Designing a nanobody against the hydrogenase maturation factor HypA

The target is HypA from Planctomycetota: MHELSIALNVLDIAEQTMNEHPESELVAIHIRLGPMSGVVCEALESAFTIARQQTLYPEVELVIEETQLLIDCPQCRKHQMAISINDLRCRTCGTISGKIVGGRELEIAALEVRDEQLDDTLSRSTDADSKTE

The starting binder is a nanobody (VHH): QVQLQESGGGLVQPGGSLRLSCAASGSISSYQLVGWYRQAPGKQREPVAISVKSGRTWYAEPVKGRFTISRDNAQNKVYLQMNSLKPEDTAVYYCWLDSLERGDESWGQGTQVTVSS

Backbone model:
């Protein structure tokens, strides 16, 4: 994936979502990014800075939550870290047959907003566990 | 895999205009991003103008206000209208598509644009 393309798509999704909530201000976009996503964190940050300048939120921040490379270890019977991206053995028991269950993330985890109104009509301004709606 | 063919490049005087056209061998309507990159001699390839599937556009700062990207999904074409051309716009211009799937970028062969007296 190309980091500028990802940044433009992420910003487009965020803006379309915020069009449904014109009273709120988008402050940050939270992204989960895994080591096997194919995306370089620093490159995405740079592309995002360039891409945001032509949006409705030119100062919106990108918050990257880097994830771990996790496998489903059948011997440990739980999710375990792999040794490395080049060695998918369970770090705990060394079992090779693990299934990757984490580390490929490239997703919007949450939109962080600020409501400038003191109106409490409904502000499920929840923390960053999902898109704000 | 969609193939891309650019046309419309050439030699033009400073202040002139050119319209680049990119013909795609298949549907472009499914691609999340379509656009134009350029590469001047001795420089890295850089983005110029990008059109998102939703209709949003993005322009590099040096060309903003002078260049306009458009797409014709029915004819599978992408255009770049270049006005008020400057010598620093001299480059090979590449048509580009990105589906945002793993490594699915498509590039044209490039067309030379030369802005010189």

The site is mainly helical, running along the target's Leu4, Ser5, Leu8, Asn9, Asp12 and Glu15 and across to its Ile50 and Gln54. All three nanobody loops (CDR1, CDR2 and CDR3) reach it, along with some framework residues. Numbering is sequential along each chain and follows no antibody scheme.

All structures and binding effects described here are predicted, and none is measured. Mutations are always in the binder, and each trial is compared with the parent sequence, the best design up to that point.

Trial 1. Q: What does p.Asp98Ser do in CDR3? A: The predicted effect is negative. Asp98 only grazes the target's His2 and Ser5, whereas serine forms a hydrogen bond to target Asn9 as the binder shifts position. The new bond does not explain the decline, and the parent sequence stays.

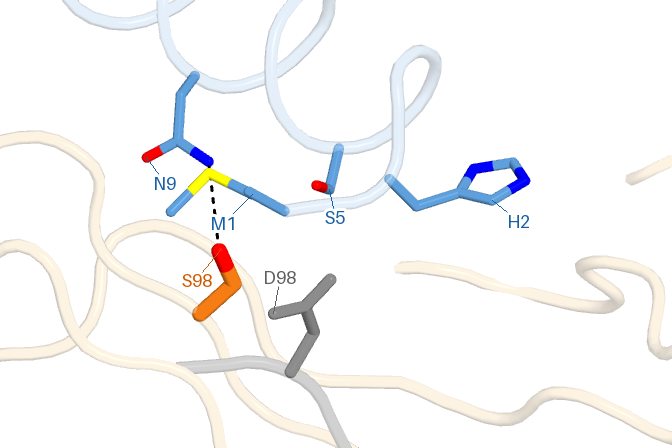
The p.Asp98Ser site near target His2, Ser5 and Asn9, with the old side chain gray, the new one orange and target residues blue. Throughout, dashed lines are the polar contacts of just the one model drawn; the text counts only contacts that most of the models share.

Trial 2. Q: How do p.Gln32Arg in CDR1 and p.Ser99Asp in CDR3 fare together? A: The pair outperforms the parent sequence in silico. Gln32 touches and hydrogen-bonds to target Asn9. The longer, positive arginine lies against target Asn9, Asp12 and Ile13, forming a salt bridge to Asp12 and a hydrogen bond to Gln16. Asp99 brushes target Asn9, where serine has no stable contact. The binder also moves, adding contacts through its Leu33, Trp96 and Asp98. Neither mutation can be credited alone, and both are carried forward.

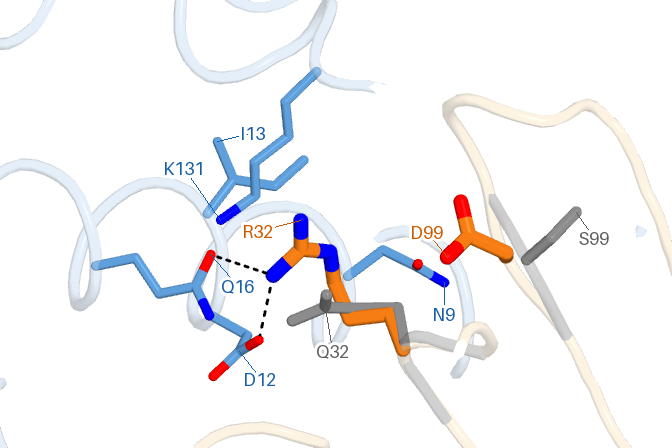
The p.Gln32Arg and p.Ser99Asp sites near target Asn9, Asp12, Ile13 and Gln16, with the old binder overlaid on the new pose.

Trial 3. Q: What follows from p.Thr57Leu in CDR2 with p.Leu100Ile in CDR3? A: The variant is a poorer predicted binder. Position 57 hardly reaches target Gln54 with either side chain. Like leucine, Ile100 rests on target Ile6, Asn9 and Leu106 and makes a backbone hydrogen bond to Asn9. These unchanged contacts leave the result unexplained, and neither mutation is kept.

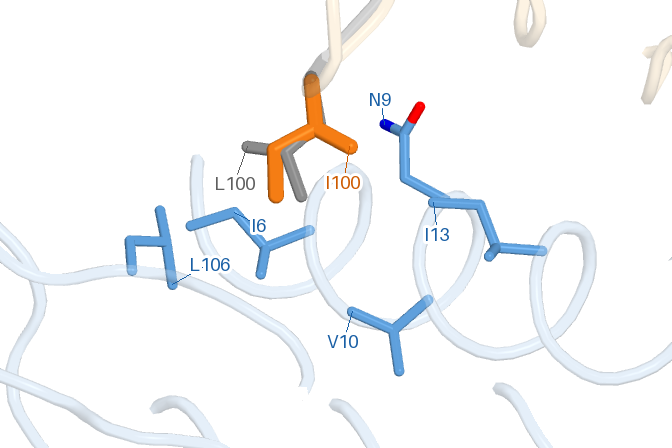
The p.Leu100Ile site near target Ile6, Asn9 and Leu106.

Trial 4. Q: What is the effect of p.Arg56Leu in CDR2? A: The predicted effect is positive. Arginine forms a salt bridge to target Glu15 and touches target Thr55 and Leu56. Leucine instead settles against target Leu8, Leu11, Asp12 and Thr55, with its backbone hydrogen-bonded to Asp12. The binder shifts, bringing its Val52 onto target Leu8, while its Arg32 trades packing for a hydrogen bond to target Asn9. Covering the target's leucines is probably worth more than the lost salt bridge. The mutation joins the parent sequence.

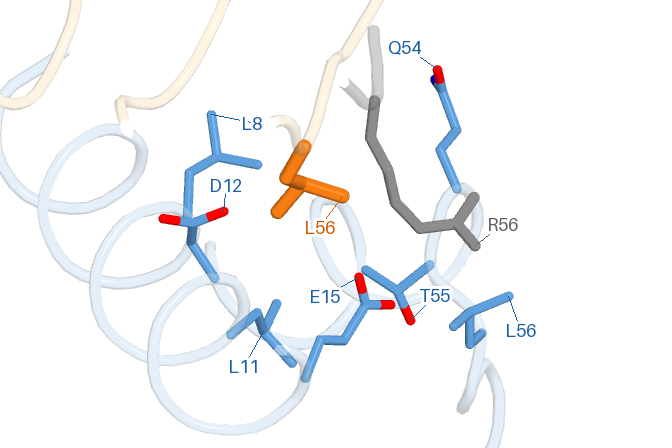
The p.Arg56Leu site near target Leu8, Leu11, Asp12, Glu15 and Thr55.

Trial 5. Q: How does CDR2 respond to p.Val52Trp with p.Tyr59Leu? A: The variant underperforms badly in silico. In the parent sequence, Val52 sits on target Leu8 and Asp12, and the Tyr59 backbone bonds to target Gln54. The variant has no reliable docked structure. Tryptophan may be too large for the space valine fills, though the two effects cannot be separated. Both mutations are dropped.

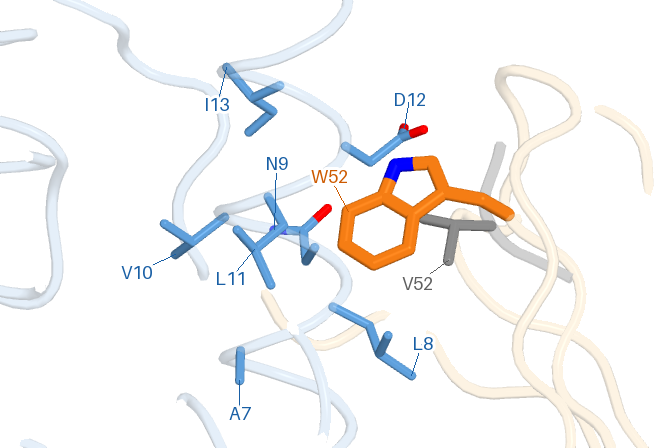
The p.Val52Trp site near target Leu8 and Asp12, overlaid on the earlier design's pose.

Trial 6. Q: What happens with p.Arg32Thr in CDR1 and p.Val52Ile in CDR2? A: The result is a much poorer predicted binder. Thr32 touches target Asn9 but lacks arginine's hydrogen bond to it and salt bridge to Asp12. Ile52 keeps valine's contacts with target Leu8 and Asp12, yet the binder's Leu56 leaves target Leu8 and Leu11, and its Ser54 loses a backbone bond to Asp12. The extra bulk at 52 may displace the loop. The parent sequence stands.

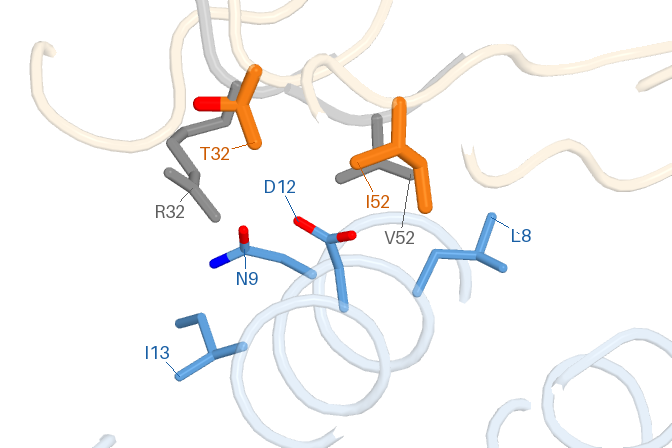
The p.Arg32Thr and p.Val52Ile sites near target Leu8, Asn9 and Asp12.

Trial 7. Q: What do p.Ser54Tyr and p.Tyr59Ser do together in CDR2? A: They give a better predicted binder. Tyr54 gives up serine's side-chain hydrogen bond to target Asp12 but keeps the backbone one, and it covers Asp12 and Ile13 as well as Gln16. The binder's Lys53 gains a backbone bond to target Asp12. Ser59 preserves the backbone bond to target Gln54. The ring's wider coverage is a plausible cause, although it is not tested alone. Both mutations are carried forward.

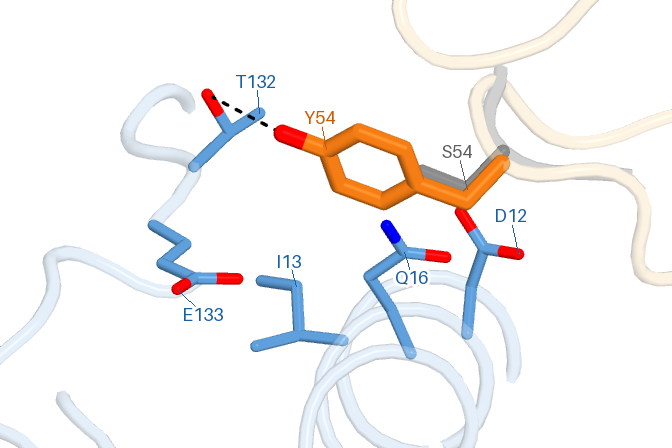
The p.Ser54Tyr site near target Asp12, Ile13 and Gln16.

Trial 8. Q: How does p.Glu101Ala in CDR3 fare? A: The predicted effect is about neutral. Glutamate has no lasting contact with the target, and alanine only skims Thr132 and Glu133 at the target's C-terminus. This side chain appears to contribute little, and the parent sequence keeps Glu101.

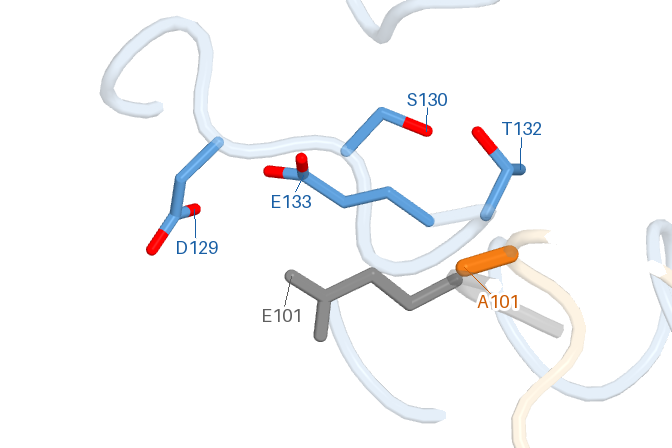
The p.Glu101Ala site near target Thr132 and Glu133.

Trial 9. Q: What comes of p.Lys53Arg in CDR2? A: The variant roughly matches the parent sequence in silico. Both residues bond to target Asp12 through the backbone, which exchanging one positive side chain for another need not disturb. Lys53 stays.

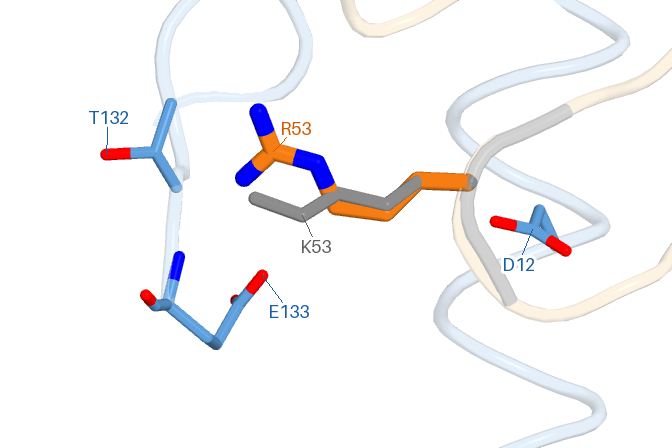
The p.Lys53Arg site near target Asp12, Thr132 and Glu133.

Trial 10. Q: How does CDR3 respond to p.Leu100Arg with p.Glu101Arg? A: The predicted effect is strongly negative. Leu100 lies against target Ser5 and Asn9 in the parent sequence, while Glu101 has no regular partner. With both arginines, the binder cannot be placed with confidence. Losing leucine's packing may be responsible, as may crowding positive charges beside the binder's Arg102. Neither mutation is kept.

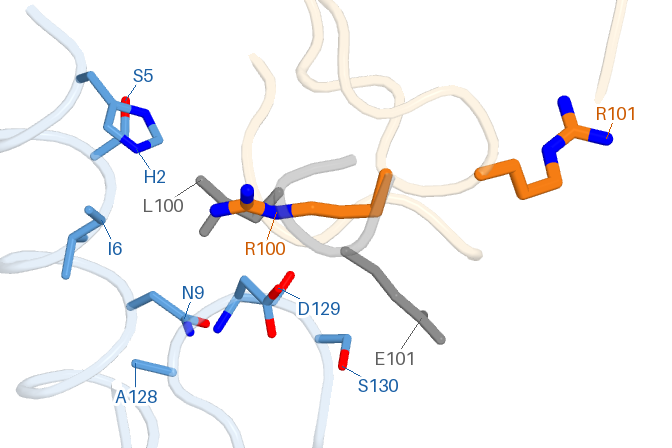
The p.Leu100Arg and p.Glu101Arg sites near target Ser5 and Asn9, overlaid on the earlier design's pose.

Trial 11. Q: What is the effect of p.Arg32Asp in CDR1? A: Predicted binding is little changed. Arginine touches and hydrogen-bonds to target Asn9 and forms a salt bridge to Asp12, whereas aspartate scarcely reaches Asn9. Since even a charge reversal is tolerated, those bonds seem to add little in this parent sequence, which retains Arg32.

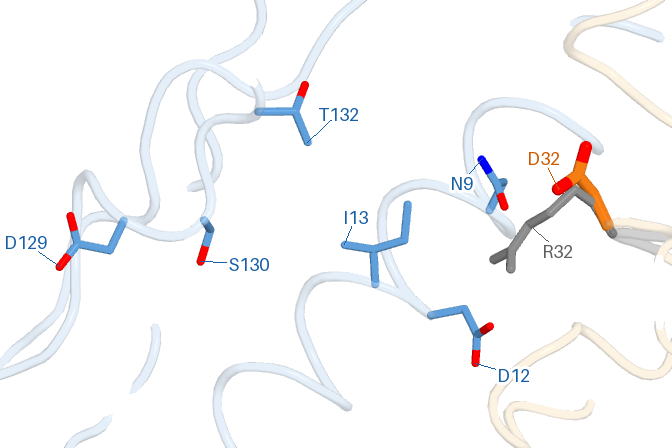
The p.Arg32Asp site near target Asn9, Asp12 and Ile13.

Trial 12. Q: What does p.Arg32Thr do by itself? A: It performs about as well as the parent sequence in silico. Threonine still touches target Asn9 but loses arginine's polar bonds, and the binder's Tyr54 comes off target Ile13. This points to p.Val52Ile as the likelier problem in trial 6, although the parent sequence differs between the two trials. Arg32 stays.

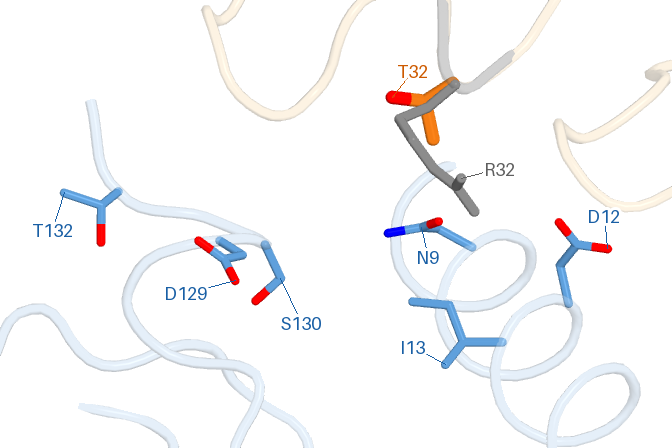
The p.Arg32Thr site near target Asn9, Asp12 and Ile13.

Trial 13. Q: How does p.Tyr54Asp in CDR2 fare? A: It underperforms in silico. Aspartate still touches target Asp12 and Gln16, with backbone hydrogen bonds to both, but it loses Ile13 and brings a negative charge close to Asp12. The binder's Lys53 and Gly55 also lose their backbone bonds to that residue. Charge repulsion and the missing ring probably both contribute, and Tyr54 is retained.

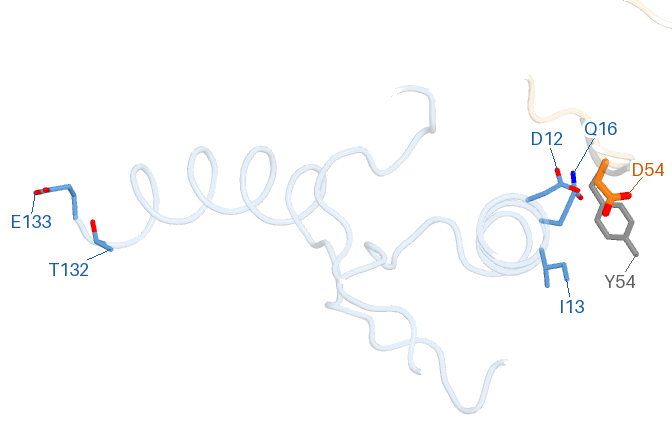
The p.Tyr54Asp site near target Asp12, Ile13 and Gln16.

Trial 14. Q: What follows from p.Leu56Phe in CDR2 with p.Leu100Pro in CDR3? A: The variant is a far poorer predicted binder. Phe56 keeps target Leu8, Asp12 and Thr55 but loses Leu11 and the backbone bond to Asp12. Pro100 keeps target Asn9 but loses Ser5. As the binder moves, its Val52 leaves target Leu8, and its Lys53 and Tyr54 lose backbone bonds to Asp12. Either the bulky ring or the rigid proline could spoil the fit, and both are dropped.

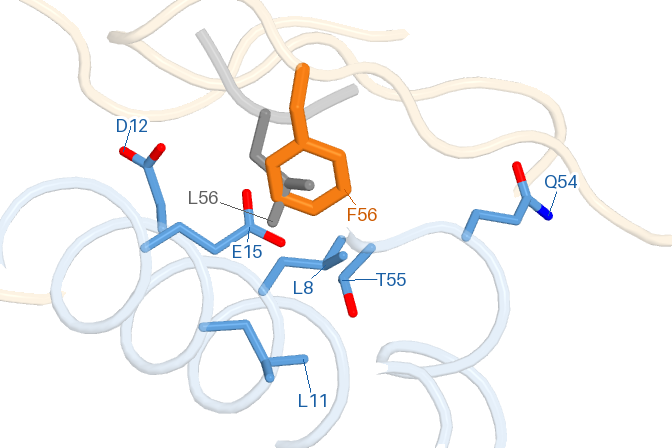
The p.Leu56Phe site near target Leu8, Leu11, Asp12 and Thr55.

Trial 15. Q: What does p.Leu56His do in CDR2? A: Its predicted effect is strongly negative. Histidine touches only target Asp12, giving up leucine's contacts with Leu8, Leu11 and Thr55. Backbone bonds to Asp12 disappear at binder positions 53, 55 and 56. A polar ring appears ill suited to this hydrophobic patch, where leucine may also steady the loop. The parent sequence is unchanged.

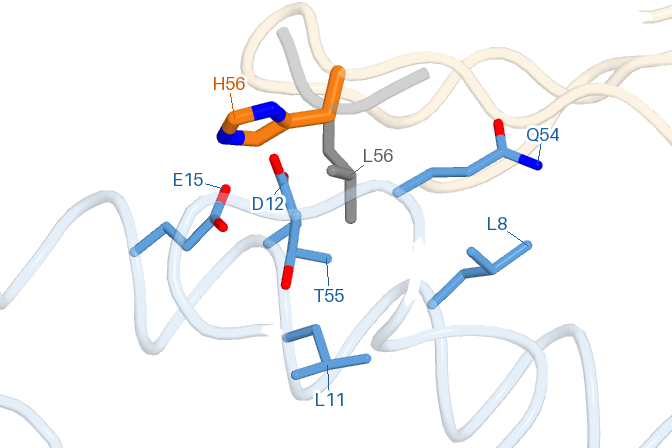
The p.Leu56His site near target Leu8, Leu11, Asp12 and Thr55.

Trial 16. Q: How do p.Leu100Lys and p.Glu101Lys fare together in CDR3? A: The pair underperforms by a wide margin in silico. As with the arginines, no dependable complex emerges to show what replaces Leu100's contacts with target Ser5 and Asn9. Because alanine is tolerated at 101, losing Glu101 is an unlikely cause, leaving the lost leucine or the added positive charge. Neither lysine is kept.

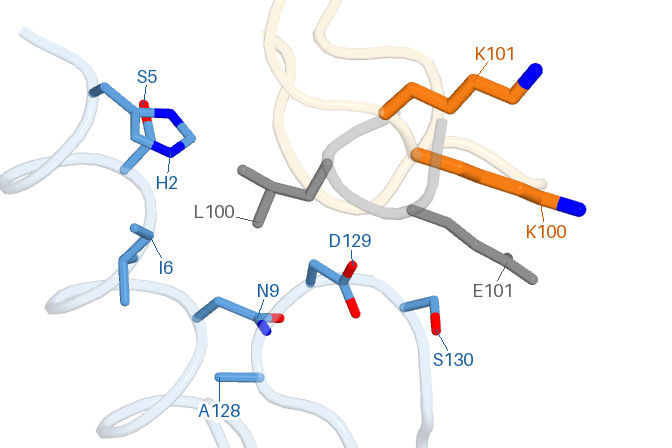
The p.Leu100Lys and p.Glu101Lys sites near target Ser5 and Asn9, overlaid on the earlier design's pose.

Trial 17. Q: What happens with p.Tyr54Ser in CDR2 and p.Leu100Gly in CDR3? A: Together they make a much poorer predicted binder. Ser54 hydrogen-bonds to target Asp12 but lacks tyrosine's coverage of Asp12, Ile13 and Gln16, and Gly100 no longer holds target Ser5 or Asn9. The binder's Ile50 gains target Leu4, but its Val52 leaves Leu8, and its Lys53 and Gly55 lose their bonds to Asp12. Shrinking both side chains probably removes too much packing, and the parent sequence stands.

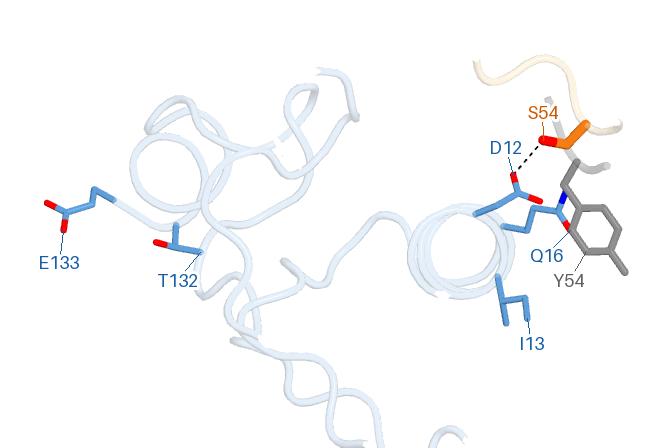
The p.Tyr54Ser site near target Asp12, Ile13 and Gln16.

Trial 18. Q: What do p.Tyr54Leu and p.Ser59Pro do together in CDR2? A: The predicted effect is sharply negative. In the parent sequence, Tyr54 covers target Asp12, Ile13 and Gln16, and the Ser59 backbone bonds to target Gln54. The variant's placement is too uncertain to assign contacts. Proline lacks a backbone NH and could disrupt that bond, but losing the tyrosine ring may also matter. Both mutations are dropped.

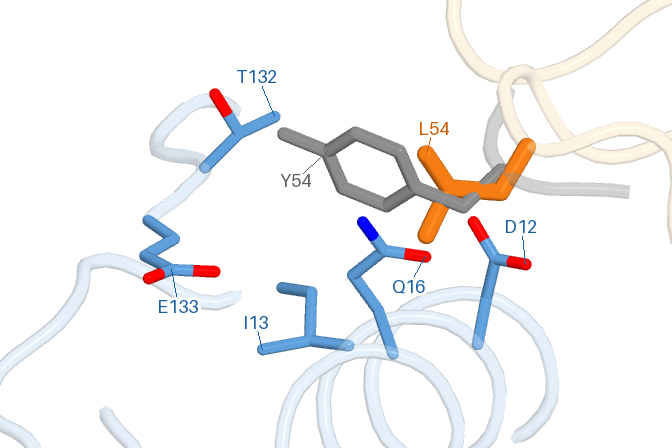
The p.Tyr54Leu site near target Asp12, Ile13 and Gln16, overlaid on the earlier design's pose.

The best design overall comes from trial 7 and carries p.Gln32Arg, p.Ser54Tyr, p.Arg56Leu, p.Tyr59Ser and p.Ser99Asp. It is a far better predicted binder than the starting nanobody, and its interface is modelled with confidence.

Its sequence is: QVQLQESGGGLVQPGGSLRLSCAASGSISSYRLVGWYRQAPGKQREPVAISVKYGLTWSAEPVKGRFTISRDNAQNKVYLQMNSLKPEDTAVYYCWLDDLERGDESWGQGTQVTVSS

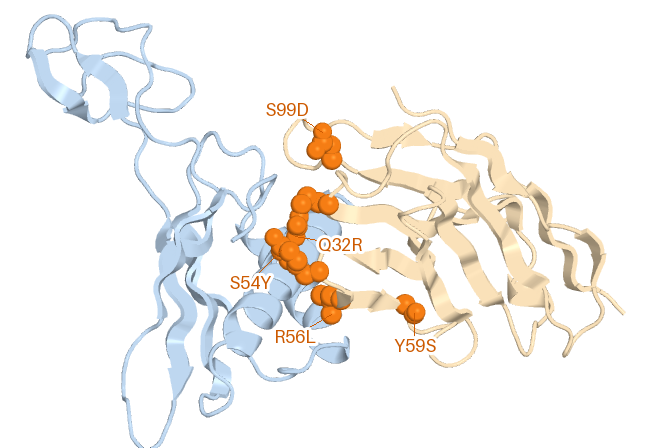
The final complex, with the target pale blue, the binder pale orange and side chains that differ from the start as orange spheres.

For this target, the predictions favor hydrophobic cover for its Leu8 and Leu11, together with backbone hydrogen bonds from binder positions 53 to 56 to its Asp12. The clearest preference is for leucine at binder position 56, over arginine or histidine. Beside it, the predictions favor a compact valine at 52 and a tyrosine at 54 lying across target Asp12, Ile13 and Gln16. The binder's Trp58, never varied, covers target Leu4, Leu8, Ile50 and Gln54. Position 59 holds target Gln54 through its backbone with either tyrosine or serine.

In CDR3, the predictions favor keeping Leu100 against target Ser5 and Asn9, although every replacement comes with a second mutation. Binder positions 32, 53 and 101 each tolerate the single changes tried. The predictions argue against a negative charge at 54, a polar ring at 56 and paired positive charges at 100 and 101. On the weaker evidence of double mutations, they also discourage extra bulk at 52, phenylalanine at 56 and proline at 59 or 100.